User: An arginine on one of the target's loops sits among acidic side chains and a tyrosine from an antibody Fv. The target is the bacterial UPF0235 protein A3J41_02110.

Target sequence: MALIIDLKVVTQSGKSMLVLDKSGMLKCFVKAAPEDGKANREVIQIIADCCKISKKQVEIIQGLTSRKKRLVIETEMNYEQLLCKLNGGVQKKIF

Starting Fv: VH: EVQLVESGGGLVQPGGSLRLSCAASGFTFDYSEMHWVRKAPGKGLEWVARILPGFGNTRYADSVKGRFTISADTSKNTAYLQMNSLRAEDTAVYYCSREEETWETESYYWGQGTLVTVSS VL: DIQMTQSPSSLSASVGDRVTITCRASQDIGDGLAWYQEKPGKAPKLLIYSATSLQSGVPSRFSGSRSGTDFTLTISSLQPEDFATYYCQQDYDASWTFGQGTKVEIK

This is the structural model for those sequences.
Amino acid sequence: MALIIDLKVVTQSGKSMLVLDKSGMLKCFVKAAPEDGKANREVIQIIADCCKISKKQVEIIQGLTSRKKRLVIETEMNYEQLLCKLNGGVQKKIF
Amino acid sequence: EVQLVESGGGLVQPGGSLRLSCAASGFTFDYSEMHWVRKAPGKGLEWVARILPGFGNTRYADSVKGRFTISADTSKNTAYLQMNSLRAEDTAVYYCSREEETWETESYYWGQGTLVTVSS
Amino acid sequence: DIQMTQSPSSLSASVGDRVTITCRASQDIGDGLAWYQEKPGKAPKLLIYSATSLQSGVPSRFSGSRSGTDFTLTISSLQPEDFATYYCQQDYDASWTFGQGTKVEIK
Repeated sequence: MALIIDLKVVTQSGKSMLVLDKSGMLKCFVKAAPEDGKANREVIQIIADCCKISKKQVEIIQGLTSRKKRLVIETEMNYEQLLCKLNGGVQKKIF
Repeated sequence: EVQLVESGGGLVQPGGSLRLSCAASGFTFDYSEMHWVRKAPGKGLEWVARILPGFGNTRYADSVKGRFTISADTSKNTAYLQMNSLRAEDTAVYYCSREEETWETESYYWGQGTLVTVSS
Repeated sequence: DIQMTQSPSSLSASVGDRVTITCRASQDIGDGLAWYQEKPGKAPKLLIYSATSLQSGVPSRFSGSRSGTDFTLTISSLQPEDFATYYCQQDYDASWTFGQGTKVEIK
């Protein structure tokens, strides 16, 4: 099973977390700078931790060098279930 | 629709202070990125600062570090630039800017700018 | 900081000319580059985002391209309203940087 999600990466944020913006956009805040694949590795780690899966089950399939990224996640969860598992900071309750 | 309105510009003596405001409407502020950019007479565009209003995280250009402070009031959807220890070279039109948050388009919204003149 | 080296600093052209303006980034910035048009007394106007994507409402005579760290803005047939100053900007890093600008003047 594969879940495809779109998200926007905000680098050098001082935080490592995935949130759902009030506009409905997933935003992934990372501490890393964008270069040398550092931000991409942190994004993959955040998603893997949120889903409780291996990093090998998360892949950026579009936007390797862009702030807007598309990921494929090897999971049986749908998008709504993923939102329930968000390792959120300050966001409104999904459930 | 997003609107950005800068205010607070004016004439100030060297060593003085001004506070600029950037009032935003038509969008939520919480997880936005807000930027200040300036254009000095006869010079190009220069980035000044960024804030992430929901986190309070800030970044500054080296030319303004220690003198300028960017802040935000999320309840008012307003960003601020506190400018202290002003110098003649800070004379510029100051713009605020933010990115539109849609998947189908990407757009940077810019205000009309507010003029800051630092002169004795 | 990421340095954006823009060239030329100015150029003279006639209506109908093909105009190209280049920016080179000091490091890999992916597609994190935008092109702006600036006219006196006006806020910068976004033309191209993500290196190659045309902003809504911008005429199709404007185009952007990328080769590695080299980026190009092309105006295929210059119009009277296109005499302005053009800037590239990287938004790859949180600390934006701009090229120094290219003034396009009437010949």

How should I read the comparisons?

Advisor: Every structure and outcome here is a prediction from modelled complexes, with nothing measured. Numbering is sequential along each chain, making that arginine target R67. Binder residues carry a VH or VL label, and all others belong to the target. Each candidate is built on and compared with the current lead, initially the starting Fv.

User: What would you expect from VH Y31H/E101Q?

Advisor: Expect roughly unchanged binding. VH H31 keeps the tyrosine's packing on V19 and F29 and its backbone hydrogen bond to K27, but leaves D21. VH Q101 gives up salt bridges to K8 and K27 while removing a negative charge near D21, effects that may offset each other.

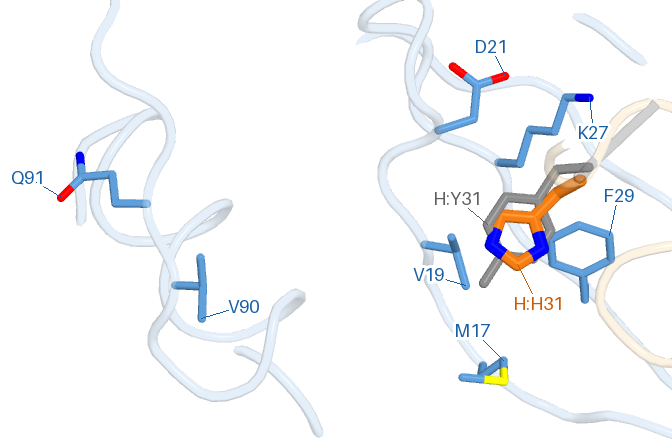
VH Y31H near target V19, D21, K27 and F29, with the old side chain gray, the new one orange and target residues blue. These views use one predicted model apiece and draw its polar contacts as dashes; the text counts only contacts that most of the models share.

User: Is VH F55Y an upgrade?

Advisor: No, it's a predicted downgrade. VH F55, in CDR-H2, lies against K15, M17 and F29. The tyrosine candidate has no reliable pose, so crowding by the added hydroxyl is only a guess.

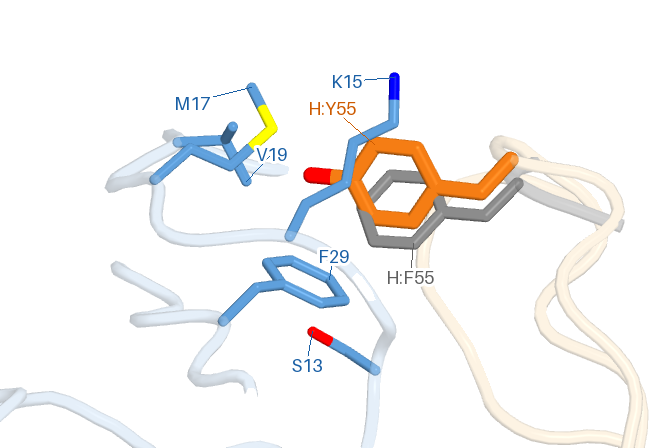
VH F55Y near target K15, M17 and F29.

User: Is VH R50L with VL Y92T tighter or looser?

Advisor: Much looser, by prediction. VH R50 hydrogen-bonds to the backbone of T11 and Q12, while VL Y92 both packs against and hydrogen-bonds to P34 and E35. Leucine's side chain cannot donate hydrogen bonds and threonine has little reach, but without a trustworthy pose the blame cannot be divided.

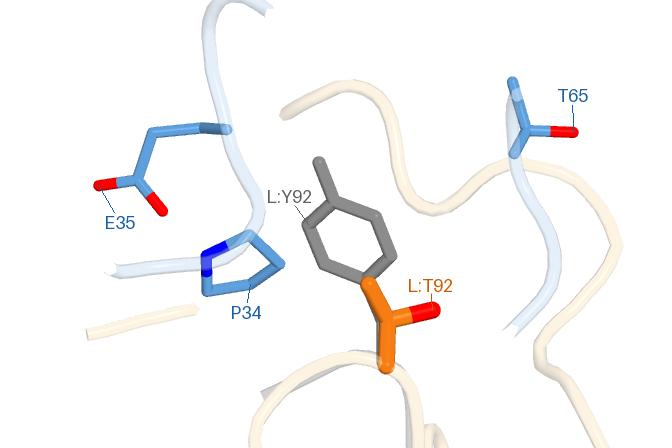
VL Y92T, laid onto the earlier design's pose, near target P34, E35 and T65.

User: What should I expect from VH F55D?

Advisor: Expect about the same binding. Aspartate trades the ring's packing for a hydrogen bond to the G14 backbone, while VH N57 loses its bond to S13. Apparently an aromatic ring is optional here. The starting Fv remains the current lead.

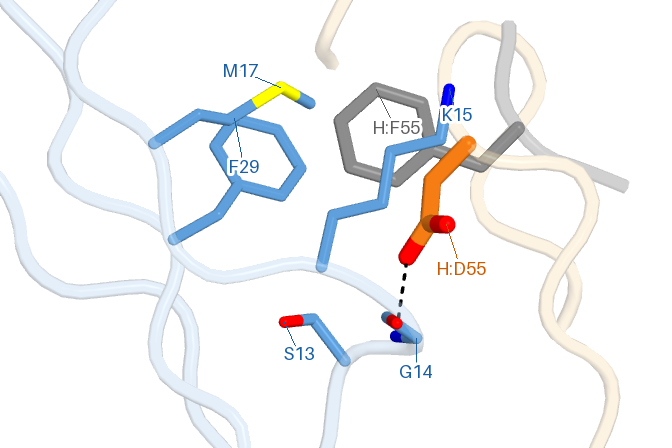
VH F55D near target G14, K15, M17 and F29.

User: Does VH L52I improve on the current lead?

Advisor: Yes, it's a predicted upgrade and becomes the current lead. Isoleucine keeps leucine's contacts with S13 and F29. It leaves V10 in this model, but VH E33 now packs there and forms a salt bridge with K8, while VL D93 loses its bond to Q12. Branching nearer the backbone may help the neighbours settle.

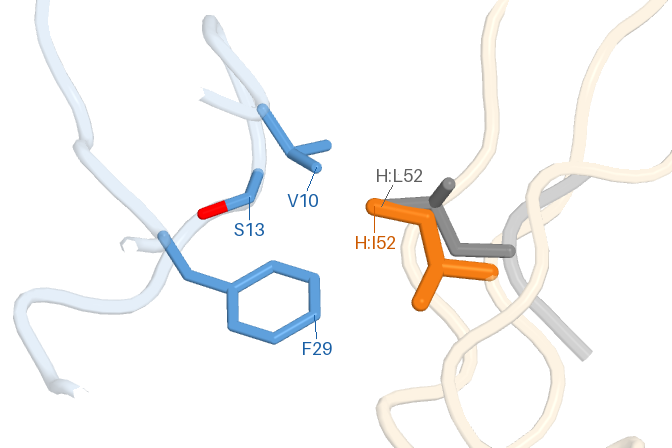
VH L52I near target V10, S13 and F29.

User: Would VH T28S/N57G/E101D bind more tightly or more loosely?

Advisor: More tightly, the models say, so all three mutations carry forward. VH S28 hydrogen-bonds to D21, where threonine packed on D21 and K22. VH G57 gives up packing on S13. VH D101 keeps the K8 salt bridge and adds one to K27, despite lying near D21. The new polar contacts plausibly help, but no mutation can be credited alone.

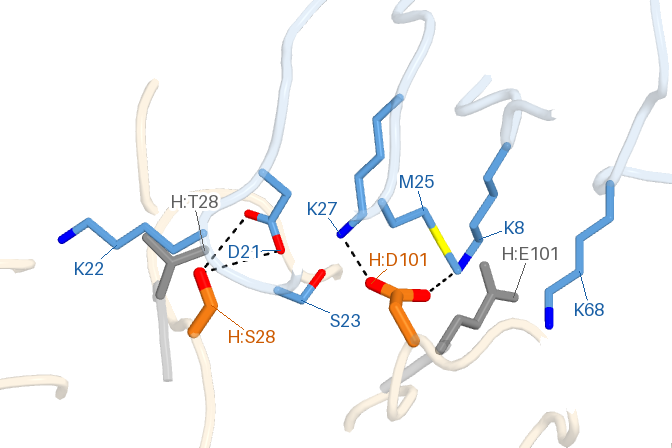
VH E101D and T28S near target K8, D21, K22 and K27.

User: What would you expect from VH F55L with VL D91Y?

Advisor: Expect stronger binding, probably, making this the current lead. VH L55 retains K15 and F29 but lets go of S13. VL Y91 replaces a salt bridge to R67 with packing, and aromatic rings often suit arginine's flat end. VH R50 also regains a bond to the T11 backbone. Either mutation could be responsible.

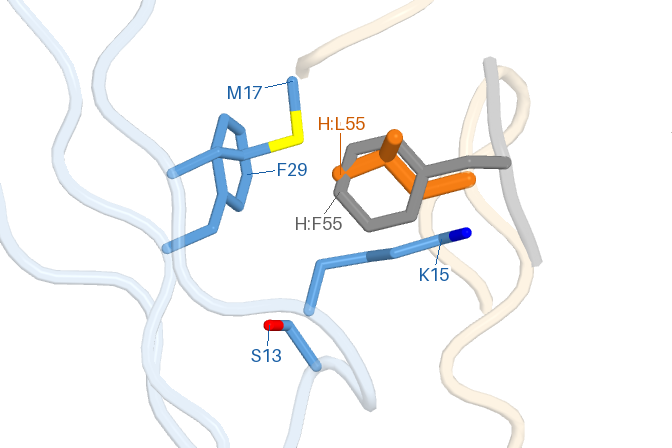
VH F55L near target S13, K15, M17 and F29.

User: Is VH E99Q an upgrade?

Advisor: No, the prediction is a downgrade. VH E99, in CDR-H3, packs against K8 and forms a salt bridge with it. Glutamine hydrogen-bonds to R67 instead, and VH D101 slips off S23 and M25. The shapes are similar, so the charge probably matters.

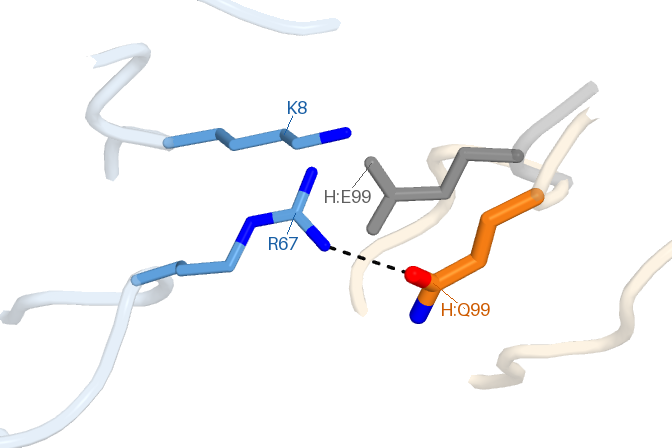
VH E99Q near target K8 and R67.

User: Is VH Y108R tighter or looser?

Advisor: Neither; predicted affinity roughly matches the current lead, which stays. A hydrogen bond to R67 gives way to a positive charge beside it. Salt bridges rearrange, perhaps compensating: VH D101 gains one with R67, and VH E33 replaces VH E99 at K8.

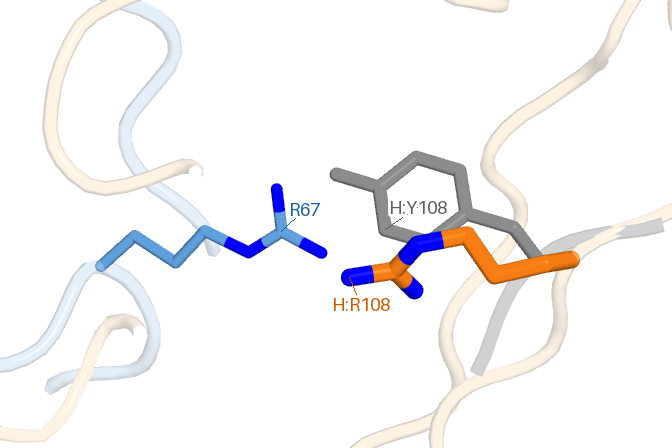
VH Y108R near target R67.

User: What should I expect from VH G57K with VL G30Y/A94P?

Advisor: Expect much weaker binding, with no dependable pose. VH G57 only grazes Q12 and S13, and VL G30 grazes T65, so large side chains may not fit. Proline could disrupt the backbone hydrogen bond from VL A94 to Q12. These possibilities remain unseparated.

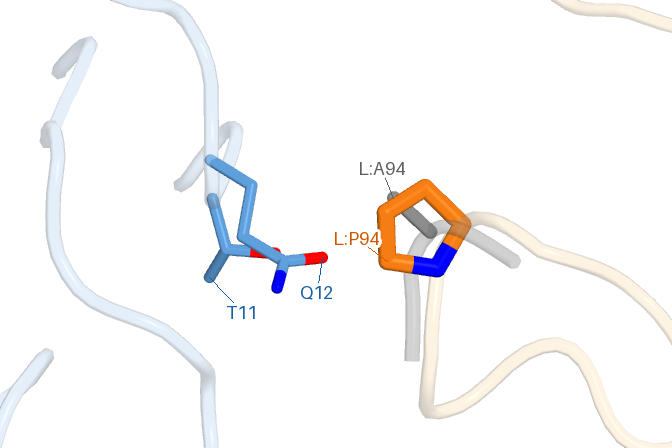
VL A94P near target T11 and Q12.

User: Does VH R50S improve things?

Advisor: No, it's a large predicted downgrade. Serine makes no lasting contact where arginine reached the T11 and Q12 backbone. VH R59 takes over those bonds, but VL A94 loses Q12 and VH E33 loses V10. This single mutation suggests that VH R50 also organizes its surroundings.

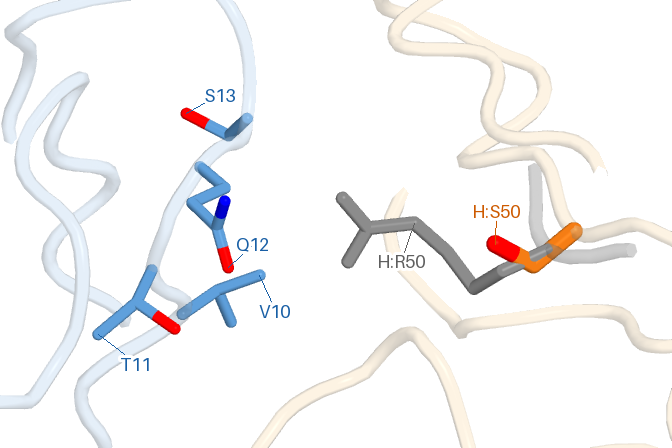
VH R50S near target V10, T11, Q12 and S13.

User: Is VH S28T/I52L/G57A tighter or looser?

Advisor: Far looser in the prediction. VH T28 loses the hydrogen bond to D21, VH L52 touches the same residues as isoleucine, and VH A57 packs on S13. VH E33 and D101 also shed packing. Two mutations reverse earlier ones, but these modest contact changes don't fully explain so large a drop.

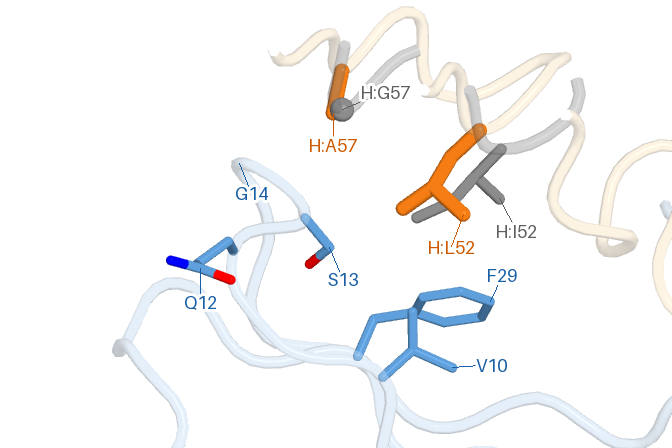
VH I52L and G57A near target V10, Q12, S13 and F29.

User: What would you expect from VH S28E/R50N/E99Q?

Advisor: Expect far weaker binding. VH E28 swaps the D21 hydrogen bond for packing on D21 and K22 and a bond to the K22 backbone. VH N50 loses T11 and Q12, and VH Q99 only brushes K8. Changes at those last two positions each hurt alone, so the glutamate's effect is unclear.

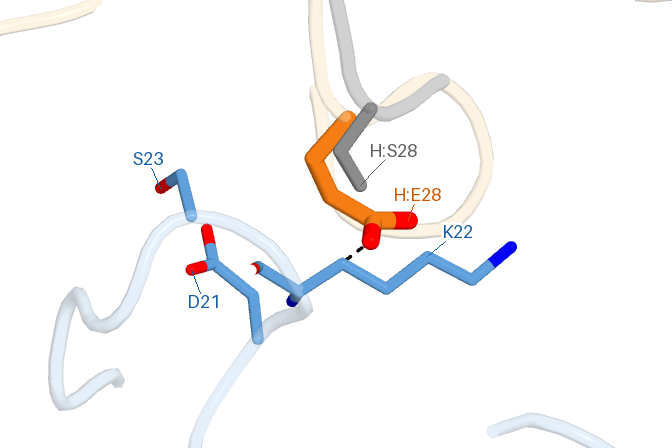
VH S28E near target D21, K22 and S23.

User: Is VL D31N an upgrade?

Advisor: No, it's predicted to be a sideways move and isn't kept. Both side chains only skim T65 from CDR-L1, so charge seems to matter little at this edge.

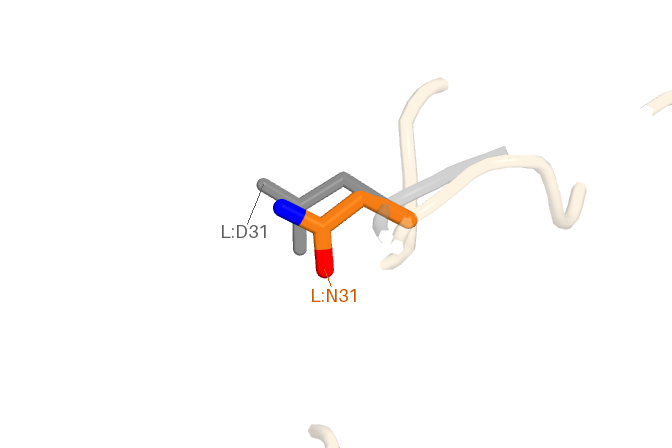
VL D31N, with no target residue close enough to be drawn.

User: Is VH E106I tighter or looser?

Advisor: Looser, as modelled. The glutamate makes only glancing contact with S66, R67 and K68. Isoleucine packs on K68, but VH Y108 loses its hydrogen bond to R67. An acid may suit this basic patch even without a steady salt bridge.

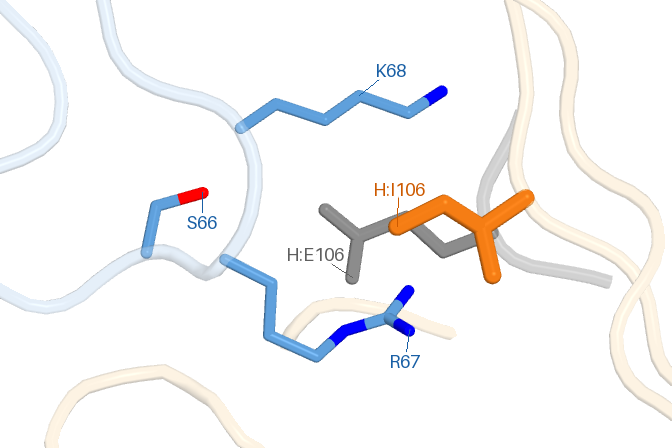
VH E106I near target S66, R67 and K68.

User: What should I expect from VH R50K/E106N?

Advisor: Expect much weaker binding. VH K50 keeps the bond to the Q12 backbone but loses T11, while VH N106 drops the glutamate's light contacts. Lysine's single amino group may be unable to span what arginine does, though both mutations could contribute.

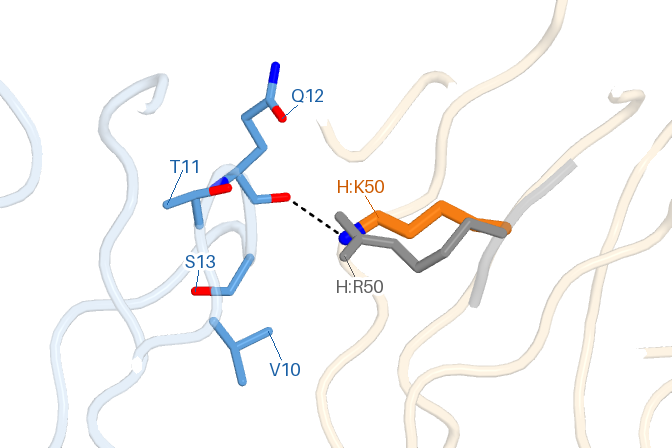
VH R50K near target V10, T11, Q12 and S13.

User: Is VH I52L/L55V with VL Q27V an upgrade?

Advisor: No, it's a computed downgrade. VH L52 keeps isoleucine's partners, VH V55 shifts from K15 to M17 while holding F29, and VL V27 loses a faint contact with E35. VH S28 also loses its bond to D21. The result fits the earlier preference for isoleucine without isolating it.

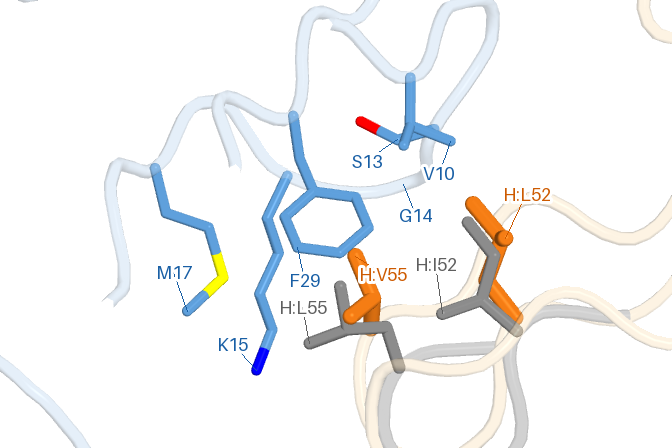
VH I52L and L55V near target V10, K15, M17 and F29.

User: Is VH S32D with VL A94T tighter or looser?

Advisor: Looser, according to the models. VH D32 turns a slight contact with K27 into a salt bridge, but sits near the like-charged D21. VL T94 still packs on Q12 yet loses the backbone hydrogen bond, and VH E33 loses its salt bridge to R67. Those costs may outweigh the gain.

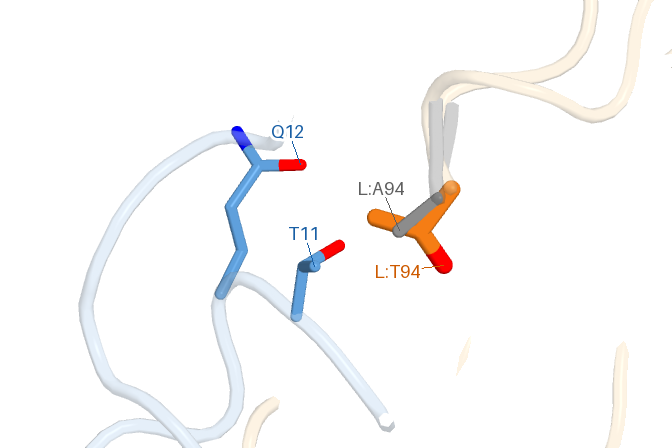
VL A94T near target T11 and Q12.

User: Which design comes out best overall?

Advisor: The one carrying VH T28S/L52I/F55L/N57G/E101D and VL D91Y. It is predicted to bind far better than the starting Fv, with a confidently modelled interface.

Final Fv: VH: EVQLVESGGGLVQPGGSLRLSCAASGFSFDYSEMHWVRKAPGKGLEWVARIIPGLGGTRYADSVKGRFTISADTSKNTAYLQMNSLRAEDTAVYYCSREEDTWETESYYWGQGTLVTVSS VL: DIQMTQSPSSLSASVGDRVTITCRASQDIGDGLAWYQEKPGKAPKLLIYSATSLQSGVPSRFSGSRSGTDFTLTISSLQPEDFATYYCQQYYDASWTFGQGTKVEIK

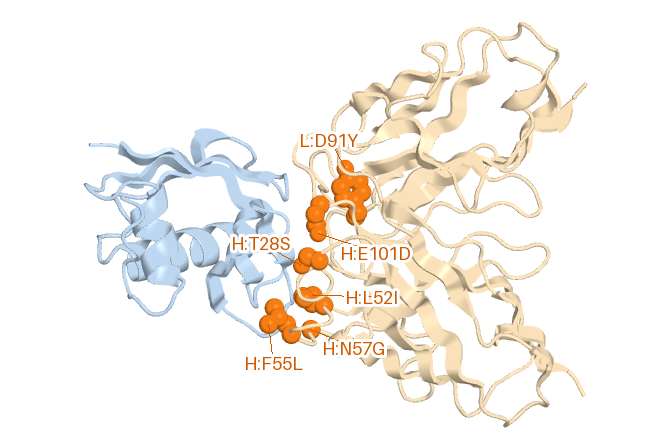
The whole final complex, with the target pale blue, the binder pale orange and side chains that differ from the start as orange spheres.

User: What does this target want from a binder?

Advisor: The predictions favor arginine at VH 50 to grip the T11 and Q12 backbone, with VL A94 also bonding to Q12. Beside it, they favor isoleucine at VH 52 against V10, S13 and F29. Leucine at VH 55, glycine at VH 57 and serine at VH 28, facing D21, belong to favored combinations.

The target's basic residues are best met with a mixture: VH E99 for K8, VH D101 for K27, and VH E33, VH Y108 and VL Y91 around R67, with VH E106 nearby. VH W103 packs on D6, L7, M25 and K68, though no candidate varies it. VH Y31 covers V19 and F29, and VL Y92 covers P34 and E35.

The predictions argue against replacing VH R50, neutralizing VH E99, or placing tyrosine at VH 55 or isoleucine at VH 106. More tentatively, they discourage enlarging VH G57 or disturbing VL A94.